# An antibody Fv against a Parabacteroides DUF3791 domain-containing protein

Target, the DUF3791 domain-containing protein: MSDAEYNNMTPQQMEFAVFCVMCVAEELQKPATEIYDLMMQNRVLQDYIVEFYDVLHTQSREYIVEDIINLMKENQIL

Starting Fv: VH: QVQLVQSGAEVKKPGSSVKVSCKASGGSFLSLIIHWVRQAPGQGLEYLGYIFARIGVINYNEKFKGRVTITADKSTSTAYMELSSLRSEDTAVYYCARLVPVVSRDDNAYWGQGTMVTVSS VL: DVVMTQSPLSLPVTLGQPASISCRSSQSFVDTDGNNLLYWFQQRPGQSPRRLIYKVSNRDSGVPDRFSGSGSGTDFTLKISRVEAEDVGVYYCMQMNNMLATFGQGTKLEIK

Folding the sequences together gives this model.
Amino acid sequence: MSDAEYNNMTPQQMEFAVFCVMCVAEELQKPATEIYDLMMQNRVLQDYIVEFYDVLHTQSREYIVEDIINLMKENQIL
Amino acid sequence: QVQLVQSGAEVKKPGSSVKVSCKASGGSFLSLIIHWVRQAPGQGLEYLGYIFARIGVINYNEKFKGRVTITADKSTSTAYMELSSLRSEDTAVYYCARLVPVVSRDDNAYWGQGTMVTVSS
Amino acid sequence: DVVMTQSPLSLPVTLGQPASISCRSSQSFVDTDGNNLLYWFQQRPGQSPRRLIYKVSNRDSGVPDRFSGSGSGTDFTLKISRVEAEDVGVYYCMQMNNMLATFGQGTKLEIK
Repeated sequence: MSDAEYNNMTPQQMEFAVFCVMCVAEELQKPATEIYDLMMQNRVLQDYIVEFYDVLHTQSREYIVEDIINLMKENQIL
Repeated sequence: QVQLVQSGAEVKKPGSSVKVSCKASGGSFLSLIIHWVRQAPGQGLEYLGYIFARIGVINYNEKFKGRVTITADKSTSTAYMELSSLRSEDTAVYYCARLVPVVSRDDNAYWGQGTMVTVSS
Repeated sequence: DVVMTQSPLSLPVTLGQPASISCRSSQSFVDTDGNNLLYWFQQRPGQSPRRLIYKVSNRDSGVPDRFSGSGSGTDFTLKISRVEAEDVGVYYCMQMNNMLATFGQGTKLEIK
């Protein structure tokens, strides 16, 4: 995540982004750093997770993990 | 490659409603934010609103307050735009379009072929 | 309310000569990287619009390199280095804010 992106996020958005990375990594049984790099390089973190925070953060952990994985698969990131 | 195919031309009377469909094929409907744009004869592009069916987000241009309704049917991969209380100035070609990707990838914008709606007495 | 103003609205150009279209926004919107959310579309006669440029200066796939975009803040420009007959049409700038789009009025490019 660039310095500009980092500085433009609320603490709540940052916490949610970290949560999503960790939960997806756990579900896929992959290192969190690998999932973070994939999400950043393909802008899943910035353009989906952070952009739609207001809707996404209200969903259950199980729903959001499945949703993000499916988005990444549909976009040939996974 | 995604294709957006719209319903056929319509002729409507003032005060009635029109509902235009936009079927997505050749890709994932849920990966699309579907925007609606219209163009009156000889005029520029005018934005109506969008739907992102994946997460249930719908937003409208304030100008069309209370007259436009955008919906989707996930099972048929089809988005809809309904415009009510039609007036003659609503005569236009109505487009559905994917203007930008959900995530930043090398994806092109896609436009439907347009649906001509004519409002006349 | 965001207002997008294009100049000129009508642009007659001699084949092979450059063309320049200005777009001014009443407000500036940027993505998380600080890139302006400013796009250019071309509509040839009788066709649906197509995107030429995304985020100020990035050409879409298949767009000739004679098209270039530039600008920042609230002032943006589309340039065509050498106008060809196929470039006839109307050009629109568009700005995104919270995924809502606002289009400029359009610039009609014609061959003299």

All structures and binding effects described here came from computer modelling, and none was measured. Residues are numbered sequentially along each chain, without an antibody numbering scheme.

The site was mostly helical. Target V44, Y48, F52 and L71 offered a hydrophobic surface, on which heavy-chain F52, R54 and I55 of CDR-H2 and V103 of CDR-H3 rested. The heavy chain also made polar contacts with target N42, D47, D67, E74 and N75, while CDR-L1 of the light chain met target E5 and R43. Each step below was made from, and compared with, the best design so far, called the incumbent.

## Step 1: heavy-chain R54L

Heavy-chain R54L greatly reduced predicted binding, and the starting design remained the incumbent. The arginine had formed salt bridges with target D67 and E74, hydrogen-bonded to Y48 and the D67 backbone, and lain against Y48 and L71. The variant could not be placed reliably on the target. Leucine offers hydrophobic surface but neither charge nor side-chain hydrogen bonds, which probably explains the loss.

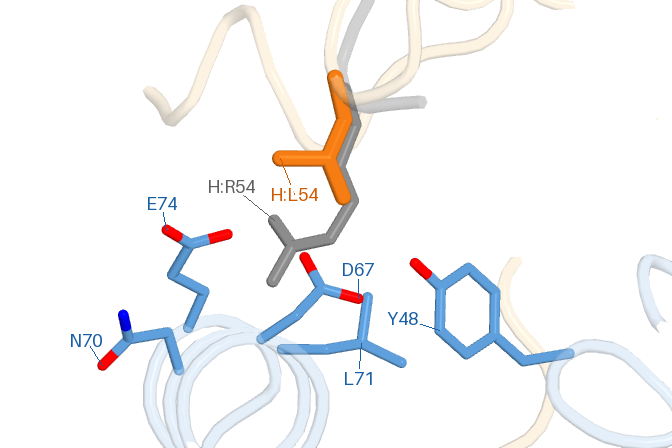
Heavy-chain R54L overlaid on the earlier pose near target Y48, D67, L71 and E74, with the old side chain gray, the new one orange and target residues blue. Only one of the repeated predictions is pictured each time, with dashes for its possible hydrogen bonds; some don't hold up in repeat predictions, and the text doesn't count them.

## Step 2: heavy-chain V102W

With heavy-chain V102W, predicted binding was essentially unchanged, so valine stayed. This CDR-H3 residue had only grazed target D47, Y48 and L71. Tryptophan packed against Y48 and L71 and hydrogen-bonded to the D47 backbone. Meanwhile, heavy-chain S28 and S104 lost their packing against target E74 and R43, respectively, so gains and losses may have cancelled.

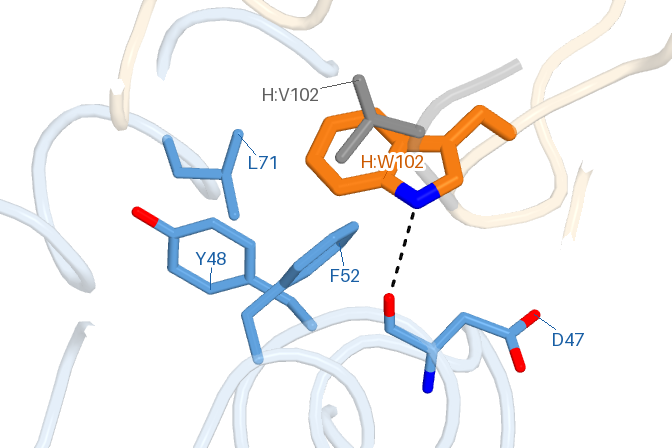
Heavy-chain V102W beside target D47, Y48, F52 and L71.

## Step 3: heavy-chain S28H and V103E

The modelled interaction got much weaker with heavy-chain S28H and V103E, and neither was kept. The serine had hydrogen-bonded to target E74, and the valine had sat against target V44 and N75. No dependable pose emerged for the variant. A carboxylate may be costly in the valine's partly hydrophobic setting, but the histidine could also have contributed.

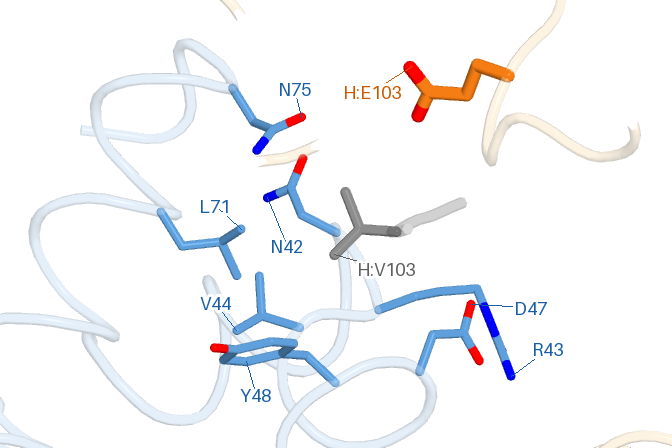
Heavy-chain V103E overlaid on the earlier pose among target V44, D47, L71 and N75.

## Step 4: heavy-chain S31N

Heavy-chain S31N was predicted to improve binding and gave a new incumbent. In CDR-H1, the serine's hydrogen bond to target E74 gave way to glancing contacts with L71, E74 and N75, which hardly explains the gain.

The benefit may have come from adjustments elsewhere. Heavy-chain I33 and V57 now packed against target F52 and V55, respectively, and light-chain V30 made a backbone hydrogen bond to target N7. In exchange, heavy-chain S28 let go of target E74, and heavy-chain S104 of target R43.

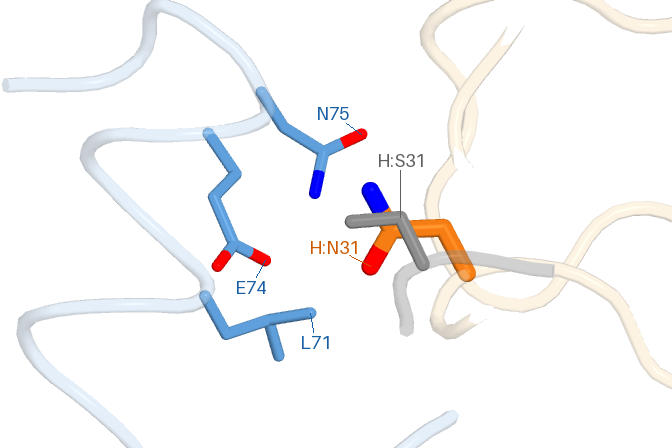
Heavy-chain S31N next to target L71, E74 and N75.

## Step 5: heavy-chain R54M and light-chain D33Q

Pairing heavy-chain R54M with light-chain D33Q sharply reduced predicted binding, and the incumbent stood. Both replacements removed a charge used in salt bridges: the arginine's with target D67 and E74, and the aspartate's with target R43. The model found no convincing arrangement for the complex. Methionine and glutamine probably could not stand in for those ion pairs, although their separate costs are unknown.

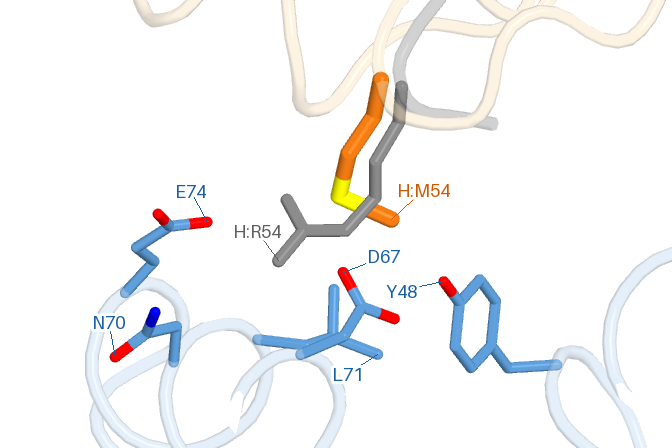
Heavy-chain R54M superimposed on the earlier pose, with target Y48, D67, L71 and E74.

## Step 6: heavy-chain V103Y

Heavy-chain V103Y weakened the modelled interaction and was dropped. Valine had fitted against target V44, L71 and N75. Tyrosine kept those partners, added R43 and Y48, and hydrogen-bonded to the N42 backbone. However, the pose shifted: light-chain D31 lost a salt bridge with target R43, light-chain V30 lost its bond to target N7, and light-chain D33 approached the similarly charged target E5. The ring seems to have gained local contacts at the light chain's expense.

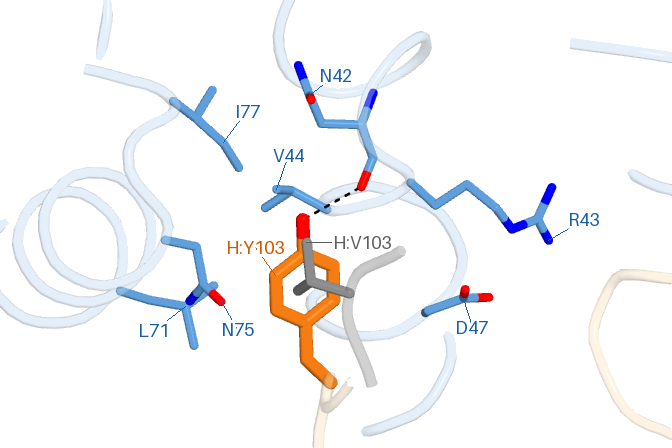
Heavy-chain V103Y among target N42, R43, V44, L71 and N75.

## Step 7: heavy-chain V103N and R105V

Together, heavy-chain V103N and R105V were predicted to impair binding severely, and both were discarded. The variant had no trustworthy pose. In the incumbent, the arginine only brushed target N75 and Q76, whereas the valine packed against V44, L71 and N75. A polar amide in place of that valine is therefore a plausible cause, though it was not tested alone.

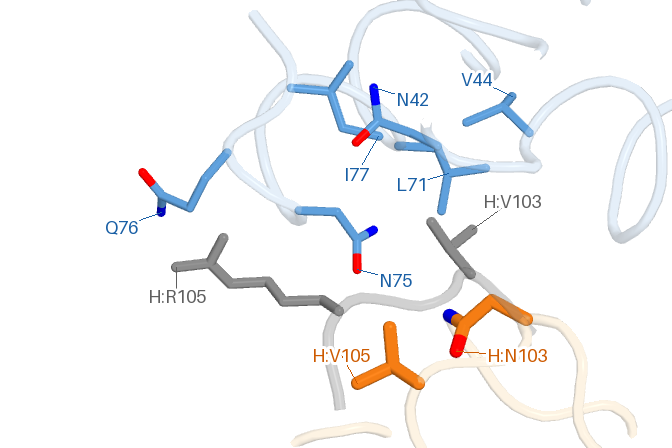
Heavy-chain V103N and R105V with target V44, L71, N75 and Q76.

## Step 8: heavy-chain R105L and light-chain T32V

Predicted binding was reduced by heavy-chain R105L with light-chain T32V, leaving the incumbent in place. Leucine retained the arginine's faint contact with target N75 but not with Q76. Valine lay against target M9, as threonine had, and also reached Q46. Light-chain V30 lost its backbone hydrogen bond to target N7. That loss, or the removal of a positive charge near an acidic target, may have outweighed the added packing.

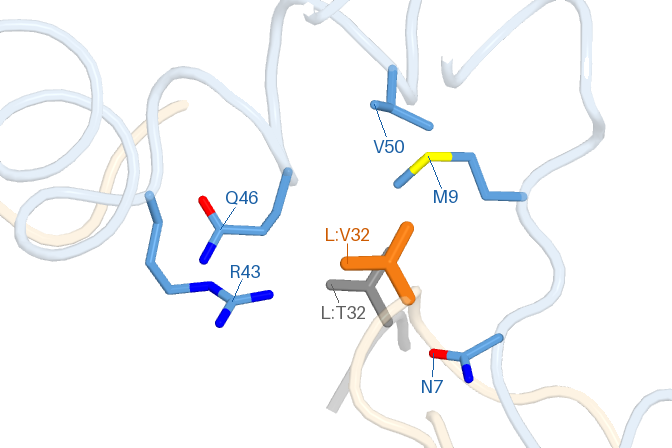
Light-chain T32V near target N7, M9, R43 and Q46.

## Step 9: heavy-chain R54T and light-chain V30L

Heavy-chain R54T plus light-chain V30L made the modelled interaction far weaker, and neither was carried forward. How the variant would sit was uncertain. Threonine is short and neutral, so it could not reproduce the arginine's salt bridges to target D67 and E74. The valine had bonded to target N7 through its backbone, which leucine shares, making the heavy-chain replacement the likelier cause.

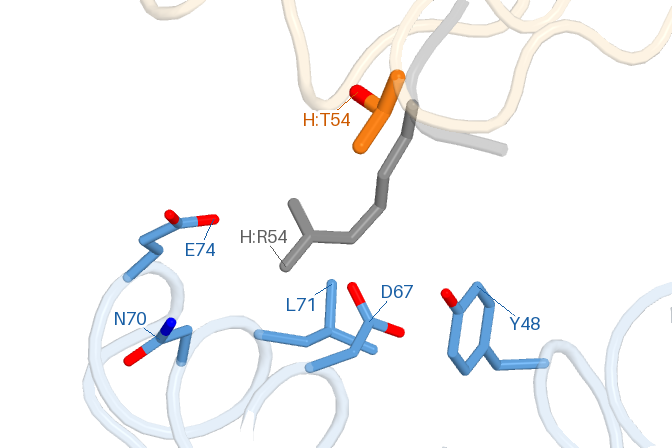
Heavy-chain R54T laid over the earlier pose beside target Y48, D67, L71 and E74.

## Step 10: heavy-chain I55M and S104Y

Predicted binding fell steeply with heavy-chain I55M and S104Y, so the incumbent was retained. The isoleucine had rested on target Y48 and F52, while the serine scarcely reached target N42. Flexible methionine may have fitted the aromatic surface less well, or tyrosine may have crowded CDR-H3. Without a reliable structure for the variant, neither explanation could be checked.

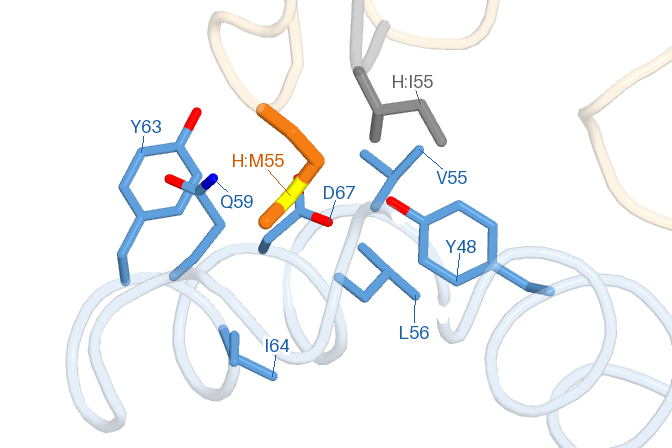
Heavy-chain I55M with target Y48, V55, L56 and Y63.

## Step 11: heavy-chain R54Y and light-chain L37T

The combination of heavy-chain R54Y and light-chain L37T was predicted to impair binding greatly and was set aside. It yielded no well-defined complex. The leucine had made only marginal contact with target N7, so suspicion again fell on the missing arginine. Tyrosine can pack and donate a hydrogen bond, but brings no positive charge to target D67 and E74.

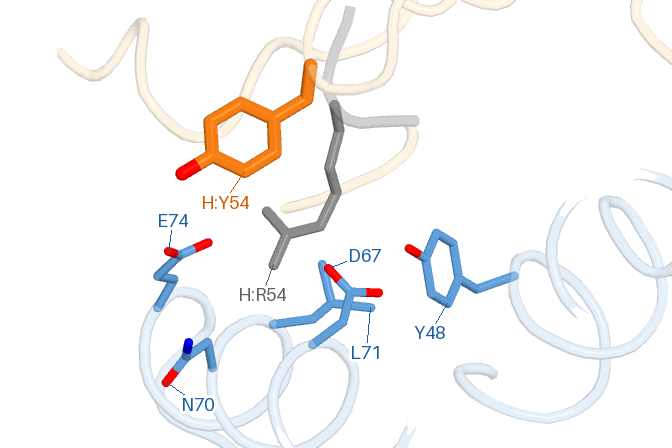
Heavy-chain R54Y overlaid on the earlier pose near target Y48, D67, L71 and E74.

## Step 12: heavy-chain V103T and light-chain L37Q

With heavy-chain V103T and light-chain L37Q, the modelled interaction became much weaker, and the pair was rejected. The variant could not be positioned with confidence. Threonine has nearly the shape of valine but swaps a methyl for a hydroxyl, which may suit target V44 and L71 poorly. The light-chain leucine could also have mattered, perhaps by supporting its loop, despite hardly meeting target N7.

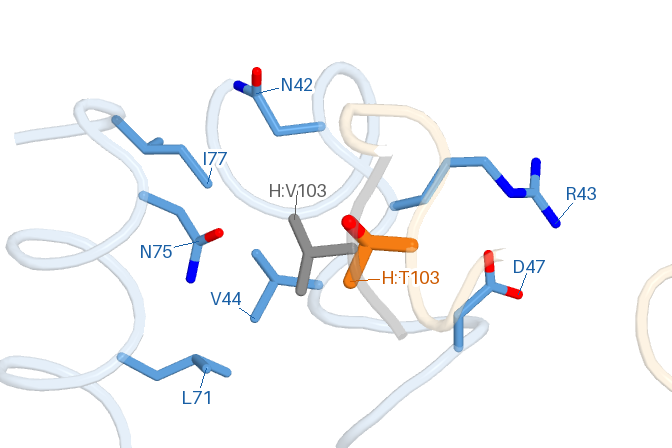
Heavy-chain V103T superimposed on the earlier pose among target V44, D47, L71 and N75.

## Step 13: heavy-chain G56D and light-chain S28F

Predicted binding was improved by heavy-chain G56D with light-chain S28F, and both entered the incumbent. Neither glycine nor aspartate at the CDR-H2 position made steady contact with the target. In CDR-L1, serine had skimmed target A4, and phenylalanine found no lasting partner. Light-chain V30 also lost its hydrogen bond to target N7. The contacts did not explain this gain.

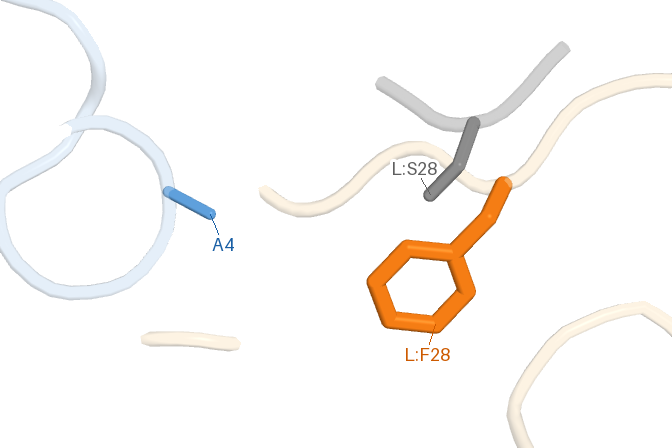
Light-chain S28F with target A4.

## Step 14: light-chain F29H and N98K

The modelled interaction got stronger with light-chain F29H and N98K, and this variant became the incumbent. Light-chain position 29 had no steady target contact before or after. The lysine in CDR-L3, like the asparagine, only grazed target E51, though its opposite charge may have helped.

Light-chain F28 and V30 gained packing against target Y6, and light-chain T32 against target M9. This suggests that CDR-L1 settled more closely onto the target's N-terminal segment, but neither replacement can be credited alone.

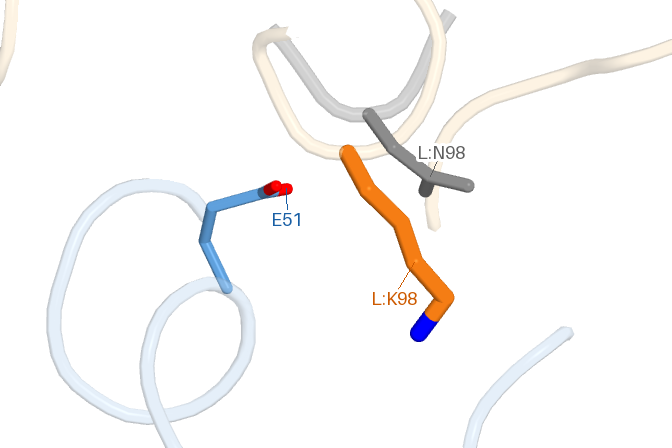
Light-chain N98K beside target E51.

## Step 15: heavy-chain N31R and light-chain K98Y

Heavy-chain N31R with light-chain K98Y greatly reduced predicted binding, and the incumbent held. By this stage the asparagine was hydrogen-bonded to target E74, whereas arginine made only slight contact with E74 and N75. Tyrosine remained at the fringe of target E51 without lysine's charge. Losing the hydrogen bond, the charge attraction or both may account for the drop.

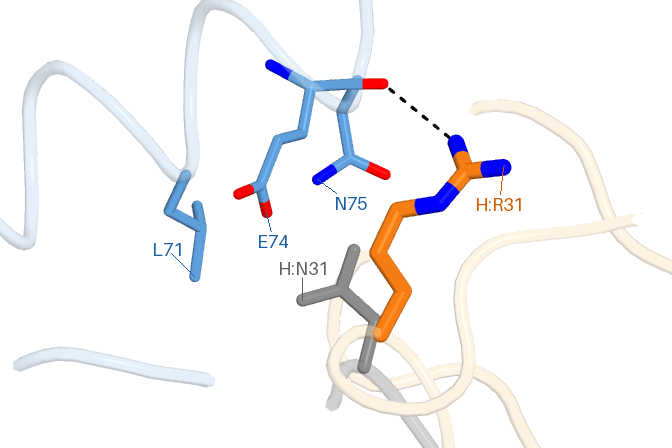
Heavy-chain N31R near target L71, E74 and N75.

## Step 16: heavy-chain F29Y and V103I

Heavy-chain F29Y and V103I left the modelled interaction far weaker and were not adopted. Neither aromatic residue at position 29 engaged the target steadily. Isoleucine kept valine's contacts with target V44 and N75 but exchanged L71 for R43. Packing was also lost between heavy-chain V102 and target Y48, and between light-chain T32 and target M9. The extra carbon may have disturbed a close fit, although an indirect effect of the tyrosine remains possible.

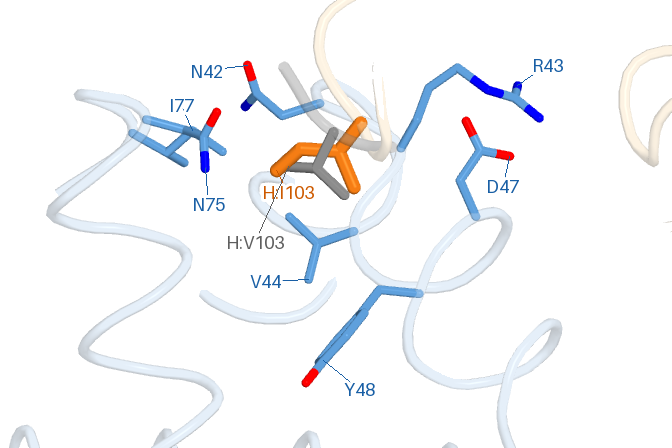
Heavy-chain V103I among target R43, V44, Y48 and N75.

## The resulting design

The best design overall was the incumbent from step 14: VH: QVQLVQSGAEVKKPGSSVKVSCKASGGSFLNLIIHWVRQAPGQGLEYLGYIFARIDVINYNEKFKGRVTITADKSTSTAYMELSSLRSEDTAVYYCARLVPVVSRDDNAYWGQGTMVTVSS VL: DVVMTQSPLSLPVTLGQPASISCRSSQFHVDTDGNNLLYWFQQRPGQSPRRLIYKVSNRDSGVPDRFSGSGSGTDFTLKISRVEAEDVGVYYCMQMNKMLATFGQGTKLEIK

It carried heavy-chain S31N and G56D and light-chain S28F, F29H and N98K. Its predicted binding was much stronger than that of the starting Fv, and its interface was modelled with confidence.

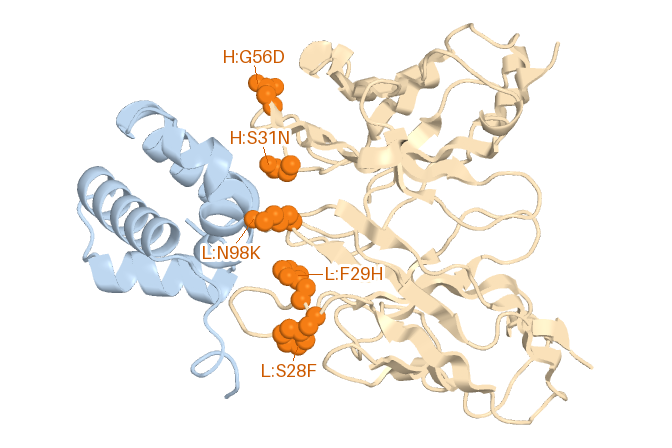
The whole final complex, with the target pale blue, the binder pale orange and the side chains that differ from the start as orange spheres.

## What the target wants from a binder

The predictions favored arginine at heavy-chain 54, where one side chain could pack against target Y48 and L71 and pair with D67 and E74. Every variant lacking it fared far worse, although only leucine was tested alone. At heavy-chain 103 they favored small, hydrophobic valine against target V44, L71 and N75. Larger or more polar residues there always came with weaker predicted binding, with only tyrosine tested in isolation.

Around these positions, the favored design covered target Y48, F52, V55 and L56 with hydrophobic heavy-chain I33, F52, I55, V57 and V102, the last of which tolerated tryptophan in the starting design. Asparagine was preferred to serine at heavy-chain 31, beside target E74. Light-chain D31 and D33 supplied negative charge for target R43, light-chain F28, V30 and T32 packed against target Y6 and M9, and light-chain M99 lay on target E51 and F52. Heavy-chain D56 with light-chain F28, and light-chain H29 with K98, were supported only as pairs.

The predictions argued against removing the charge at heavy-chain 54, changing the size or polarity of heavy-chain 103, and adding local contacts that displace the other loops from the target.